The target is the REDY-like protein HapK from Cellvibrionales.

Target sequence, possibly one domain of the protein: MTTIVVLFNLKDGVDQDEYEQWARTVDIPSVRRLNGCGGFDVLRTQGLLNGSPDAPYSYVELIRVNSMDDFMAAVGAPAAQDVAAQFREFADGATFMVTESIE

Starting nanobody, numbered sequentially along the chain: QVQLVESGGGVVQPGRSLRLSCAASGFRLRLAPMGWYRQAPGKQRELVASISSDGDTTNYADSVKGRFTISRDNSKNTMYLQMNSLKPEDTAVYYCATRRVGGRTPGGNLHWGQGTQVTVSS

All structures and binding effects described here are computed, and none of these nanobodies has been made or measured.

The first variant carries L110R in CDR3, and predicted affinity decreases from that of the starting design, which remains the current lead. The binder's Leu110 rests against Pro53 and Asp54 in a target loop. Arginine might seem a good partner for that aspartate, but the variant cannot be placed reliably on the target. The site may need leucine's compact, nonpolar surface beside the proline ring.

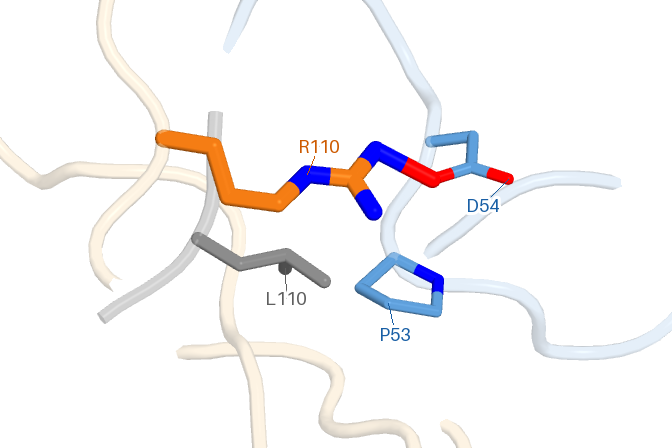
L110R beside target Pro53 and Asp54, with the old side chain in gray, the new one in orange and target residues in blue. Throughout, dashed lines are the polar contacts of just the one model drawn; only those that persist from model to model count as bonds in the text.

R28K in CDR1 and S52G in CDR2 together give a predicted gain. Arg28 only grazes target Asp17, whereas Lys28 forms salt bridges with both Asp15 and Asp17. Gly52 gives up most of serine's contact with target Gln46, but its neighbors engage: binder Ser53 hydrogen-bonds to the backbone of target Thr45, and binder Asp54 lies against Gln46 and bonds to it through its own backbone. Either mutation could account for the gain, and both are carried forward in the current lead.

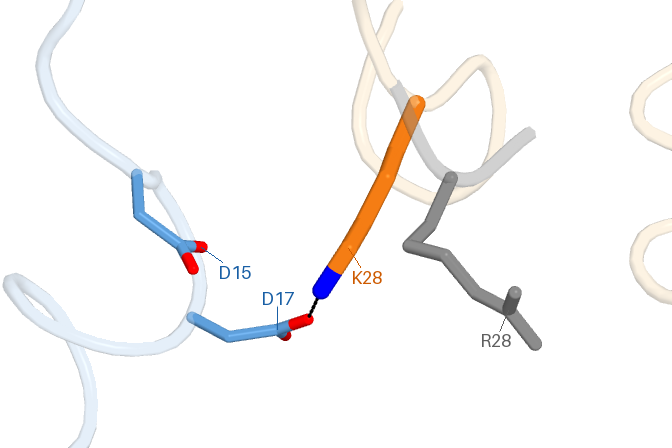
R28K with target Asp15 and Asp17.

With S53Y and D54T in CDR2, the modelled interaction gets much weaker. In the current lead, Ser53 hydrogen-bonds to target Arg44, Gln46 and the backbone of Thr45, while binder Asp54 also holds Gln46. The variant has no dependable binding arrangement. A tyrosine ring may be too large for this close polar network, although its effect cannot be separated from the threonine's.

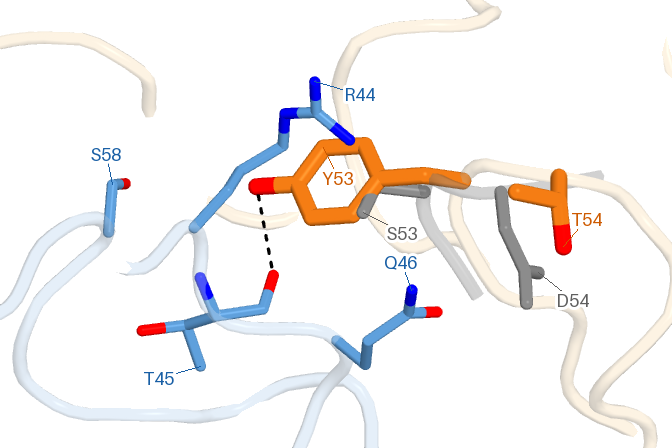
S53Y and D54T near target Arg44, Thr45, Gln46 and Ser58.

R30L in CDR1 leaves predicted binding essentially unchanged. Arg30's salt bridge to target Asp17 disappears, and leucine hardly reaches that residue. Elsewhere, binder Leu31 picks up target Glu20, while binder Ser53 and Asn109 lose some contact. The salt bridge appears dispensable, perhaps because Lys28 also pairs with Asp17. The current lead keeps Arg30.

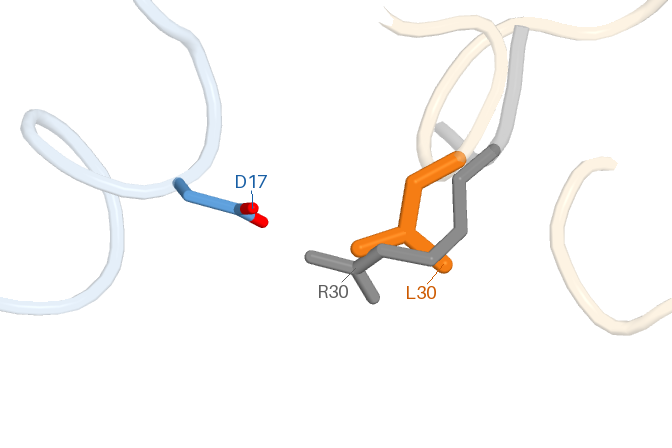
R30L next to target Asp17.

Combining P33Q in CDR1 with G103A in CDR3 makes a poorer predicted binder, and neither is kept. Gln33 preserves proline's contacts with target Gln46 and Pro53 and adds a hydrogen bond to the backbone of Gly47. Ala103 loses glycine's faint contacts with target Asn9, Leu10 and Asp12, and binder Arg100 no longer pairs with Asp12. The cost could come from losing proline's rigidity, glycine's flexibility or both.

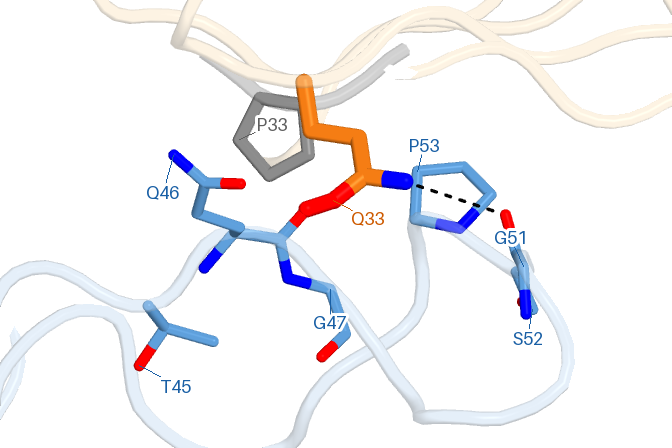
P33Q among target Thr45 to Gly47 and Gly51 to Pro53.

L110Y brings a large predicted loss. Where leucine fits against target Pro53 and Asp54, tyrosine leaves the nanobody without a credible position on the target. Aromatic rings often stack well on proline, but this one may be too long or too polar for the space. Together with L110R, the result suggests that leucine's shape matters here.

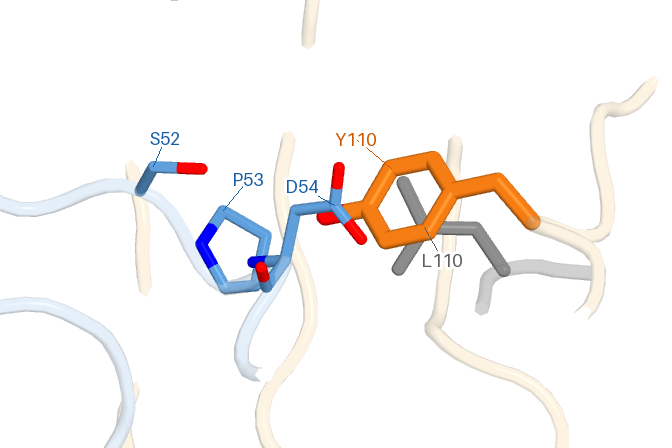
L110Y beside target Ser52, Pro53 and Asp54.

Predicted binding is reduced by G102W in CDR3. Gly102 only skims target Asn9, Leu10 and Asp12, while tryptophan lies along Leu10 through Gly13 and hydrogen-bonds to the backbones of Lys11 and Val14. CDR1 gains contacts too. However, binder Arg100 loses its salt bridge to target Asp12, and target Arg44 loses its contact with binder Leu31 and its hydrogen bond with binder Ser53. Accommodating the ring may shift the binder at a cost that the new contacts do not repay.

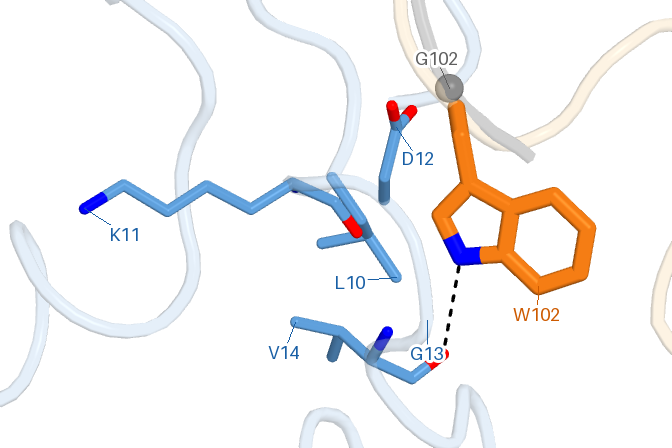
G102W along the target loop from Leu10 to Val14.

The variant with R30Y and S53Y is a far poorer predicted binder. It replaces both an arginine paired with target Asp17 and the serine bonded to target Arg44, Thr45 and Gln46, and no trustworthy complex emerges. Position 30 tolerates leucine, and both variants containing Tyr53 fare badly, so S53Y is the likelier cause, though it is not tested alone.

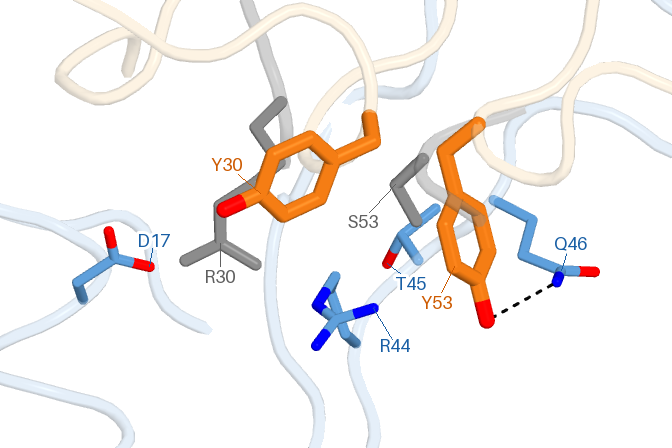
R30Y and S53Y with target Asp17, Arg44, Thr45 and Gln46.

With G102K, predicted affinity decreases. Lysine makes fuller contact with target Asp12 than glycine does but forms no salt bridge, and Arg100's bridge to that residue is lost. Binder Ser53 and Asn109 also lose hydrogen bonds to target Arg44 and Ala55, respectively, although Leu31 and Arg99 gain contacts. Since two very different side chains both lose to Gly102, the loop may depend on glycine's small size or backbone freedom.

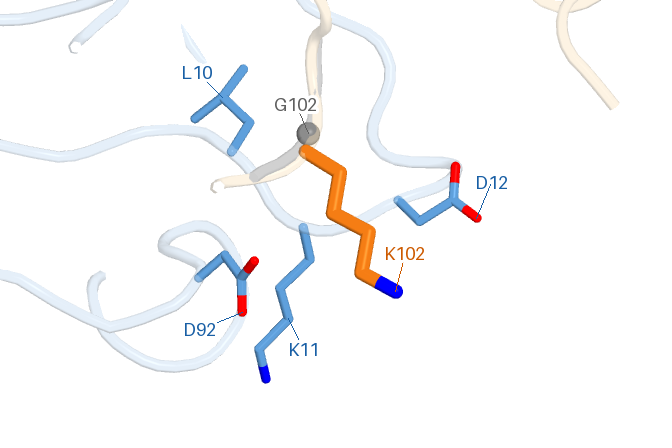
G102K near target Leu10, Lys11, Asp12 and Asp92.

The CDR3 mutation R99G produces a predicted loss. Arg99 hydrogen-bonds to target Asn9 and the backbones of Ala55 and Pro56, linking two target loops, whereas glycine merely brushes Pro53. Binder Arg100 now meets Asn9 and Pro56 but gives up its salt bridge to Asp12, and contacts with target Arg44 are lost as well. Arginine's reach and hydrogen-bond donors seem to be what position 99 contributes.

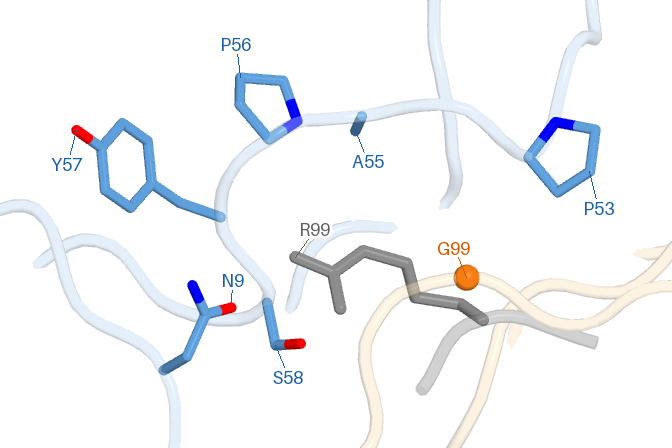
R99G with target Asn9, Pro53 and Ala55 to Ser58.

When K28E is paired with L110F, predicted binding is sharply reduced. The current lead uses Lys28 to bridge target Asp15 and Asp17, and Leu110 to cover target Pro53 and Asp54; the variant's placement is too uncertain to assign contacts. Glutamate would be expected to repel the acidic pair, and phenylalanine may fit as poorly as the other replacements for Leu110. Either could be responsible.

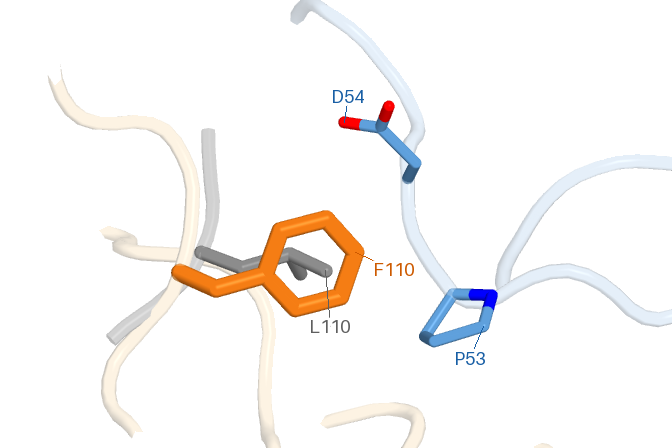
L110F beside target Pro53 and Asp54.

M34A in CDR1 has no clear effect on predicted affinity and is not carried forward. Methionine and alanine alike make only marginal contact with target Pro53. Nearby changes may offset one another: binder Leu31 gains a backbone hydrogen bond to target Gln16 but leaves Asp17 and Arg44, binder Pro33 reaches target Gly47, and Lys28 loses its bridge to target Asp15.

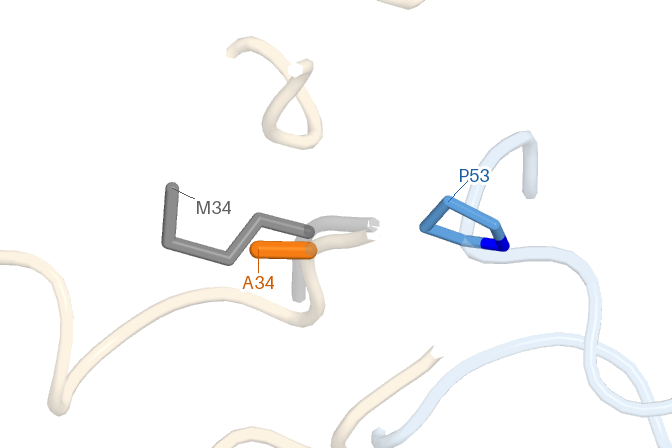
M34A near target Pro53.

The modelled interaction gets stronger with A32R in CDR1, which joins the current lead. Like alanine, arginine has very little contact with target Gln16. The neighboring Leu31 gains a backbone hydrogen bond to Gln16, while binder Asn109 loses its packing against target Asp54. That hydrogen bond also appears in variants that do not improve, so the contacts alone do not explain the gain.

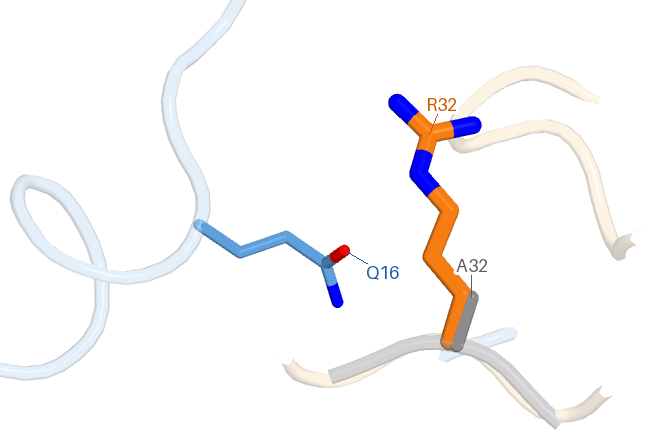
A32R next to target Gln16.

L31V, one position away, weakens the modelled interaction. Leu31 lies against target Gln16, Asp17 and Arg44. Valine still meets Gln16 and Arg44 but loses Asp17 and the backbone hydrogen bond to Gln16. Although binder Arg32 now bonds to Gln16, Lys28 loses its bridge to target Asp15 and Ser53 its bond to Arg44. The shorter, beta-branched side chain probably spans the space between the target's helix and strand less well.

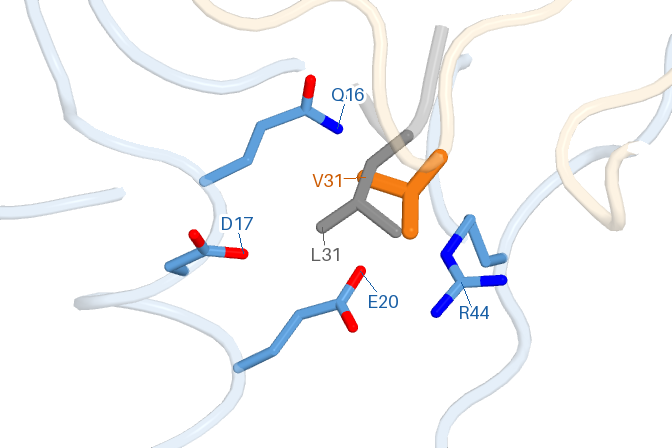
L31V among target Gln16, Asp17, Glu20 and Arg44.

Predicted affinity decreases steeply with R99W. In place of a complex where arginine bonds to target Asn9, Ala55 and Pro56, there is no convincing docked arrangement. Tryptophan cannot reproduce that spread of hydrogen bonds, and since the outcome is more severe than with glycine, its rigid bulk may also obstruct the interface.

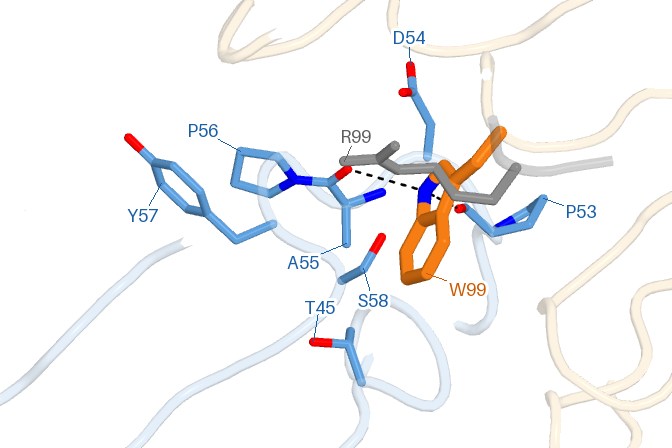
R99W near target Thr45 and Pro53 to Ser58.

For R100G in CDR3, predicted binding is about the same. The salt bridge to target Asp12 goes, leaving glycine with a glancing contact to target Ser58, and framework Tyr37 loses contact with target Pro53. The bridge therefore seems to contribute little, and its disappearance in earlier variants is unlikely to explain their losses by itself. The current lead retains Arg100.

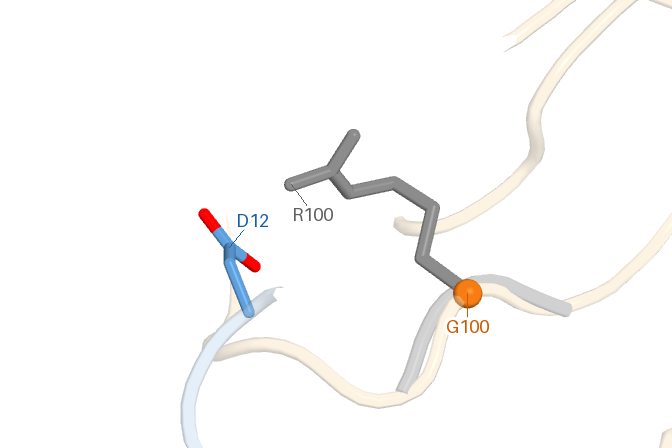
R100G with target Asp12.

R30K leaves the modelled interaction about as strong as before and is not adopted. Lysine reproduces both arginine's close contact and its salt bridge with target Asp17. With leucine also tolerated, position 30 looks fairly permissive.

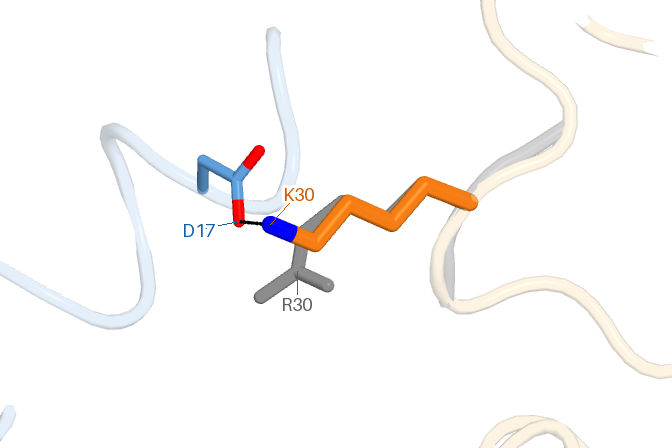
R30K beside target Asp17.

Predicted binding is improved by M34S, and this variant becomes the current lead. Serine, like methionine, scarcely reaches target Pro53, so the contacts offer no explanation. This position usually faces into the nanobody fold beneath CDR1. Because alanine brings no gain, an indirect effect of the hydroxyl on the loop is more plausible than smaller size alone.

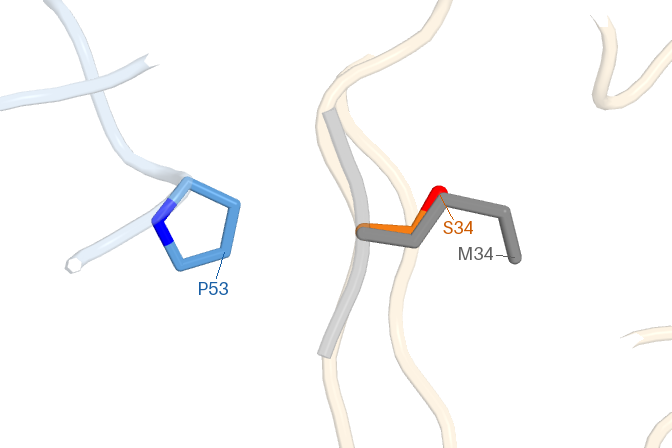
M34S near target Pro53.

The best design overall carries R28K, A32R, M34S and S52G. It is a far better predicted binder than the start, and its interface is modelled with confidence.

Final sequence: QVQLVESGGGVVQPGRSLRLSCAASGFKLRLRPSGWYRQAPGKQRELVASIGSDGDTTNYADSVKGRFTISRDNSKNTMYLQMNSLKPEDTAVYYCATRRVGGRTPGGNLHWGQGTQVTVSS

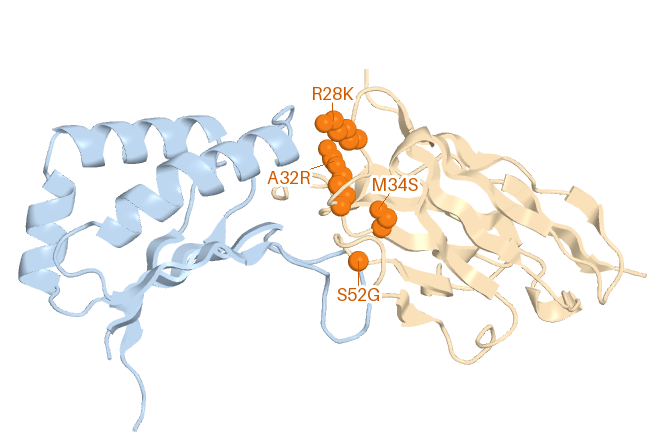
The whole final complex, with the target in pale blue, the binder in pale orange and side chains that differ from the start as orange spheres.

The predictions favor a binder that meets the target's acidic Asp15 and Asp17 with positive charge, supplied here by lysine at position 28, and that keeps leucine at 31 to span target Gln16, Asp17 and Arg44. In CDR2, they favor small and polar residues, with binder Gly52, Ser53 and Asp54 set against target Arg44 to Gln46, although the evidence for these and for Lys28 comes from paired mutations. Arg32 and Ser34 each help while making little direct contact.

In CDR3, the preferred residues are arginine at 99 to bond with target Asn9, Ala55 and Pro56, glycine at 102, and leucine at 110 against target Pro53. Binder Pro33, Tyr37 and Leu47 surround the same proline. Binder Val101 pairs backbones with target Leu10, Ser50 and Asn59 meet target Gly51, and Asn109 bonds to target Asp54 and Ala55, but no variant probes those positions.

The changes to avoid are aromatic or charged replacements for Leu110, large side chains at 102, glycine or tryptophan at 99, valine at 31, and probably bulk at 53 or negative charge at 28. The salt bridges from positions 30 and 100 can each be given up with little predicted cost, and added contacts do not by themselves make a better predicted binder.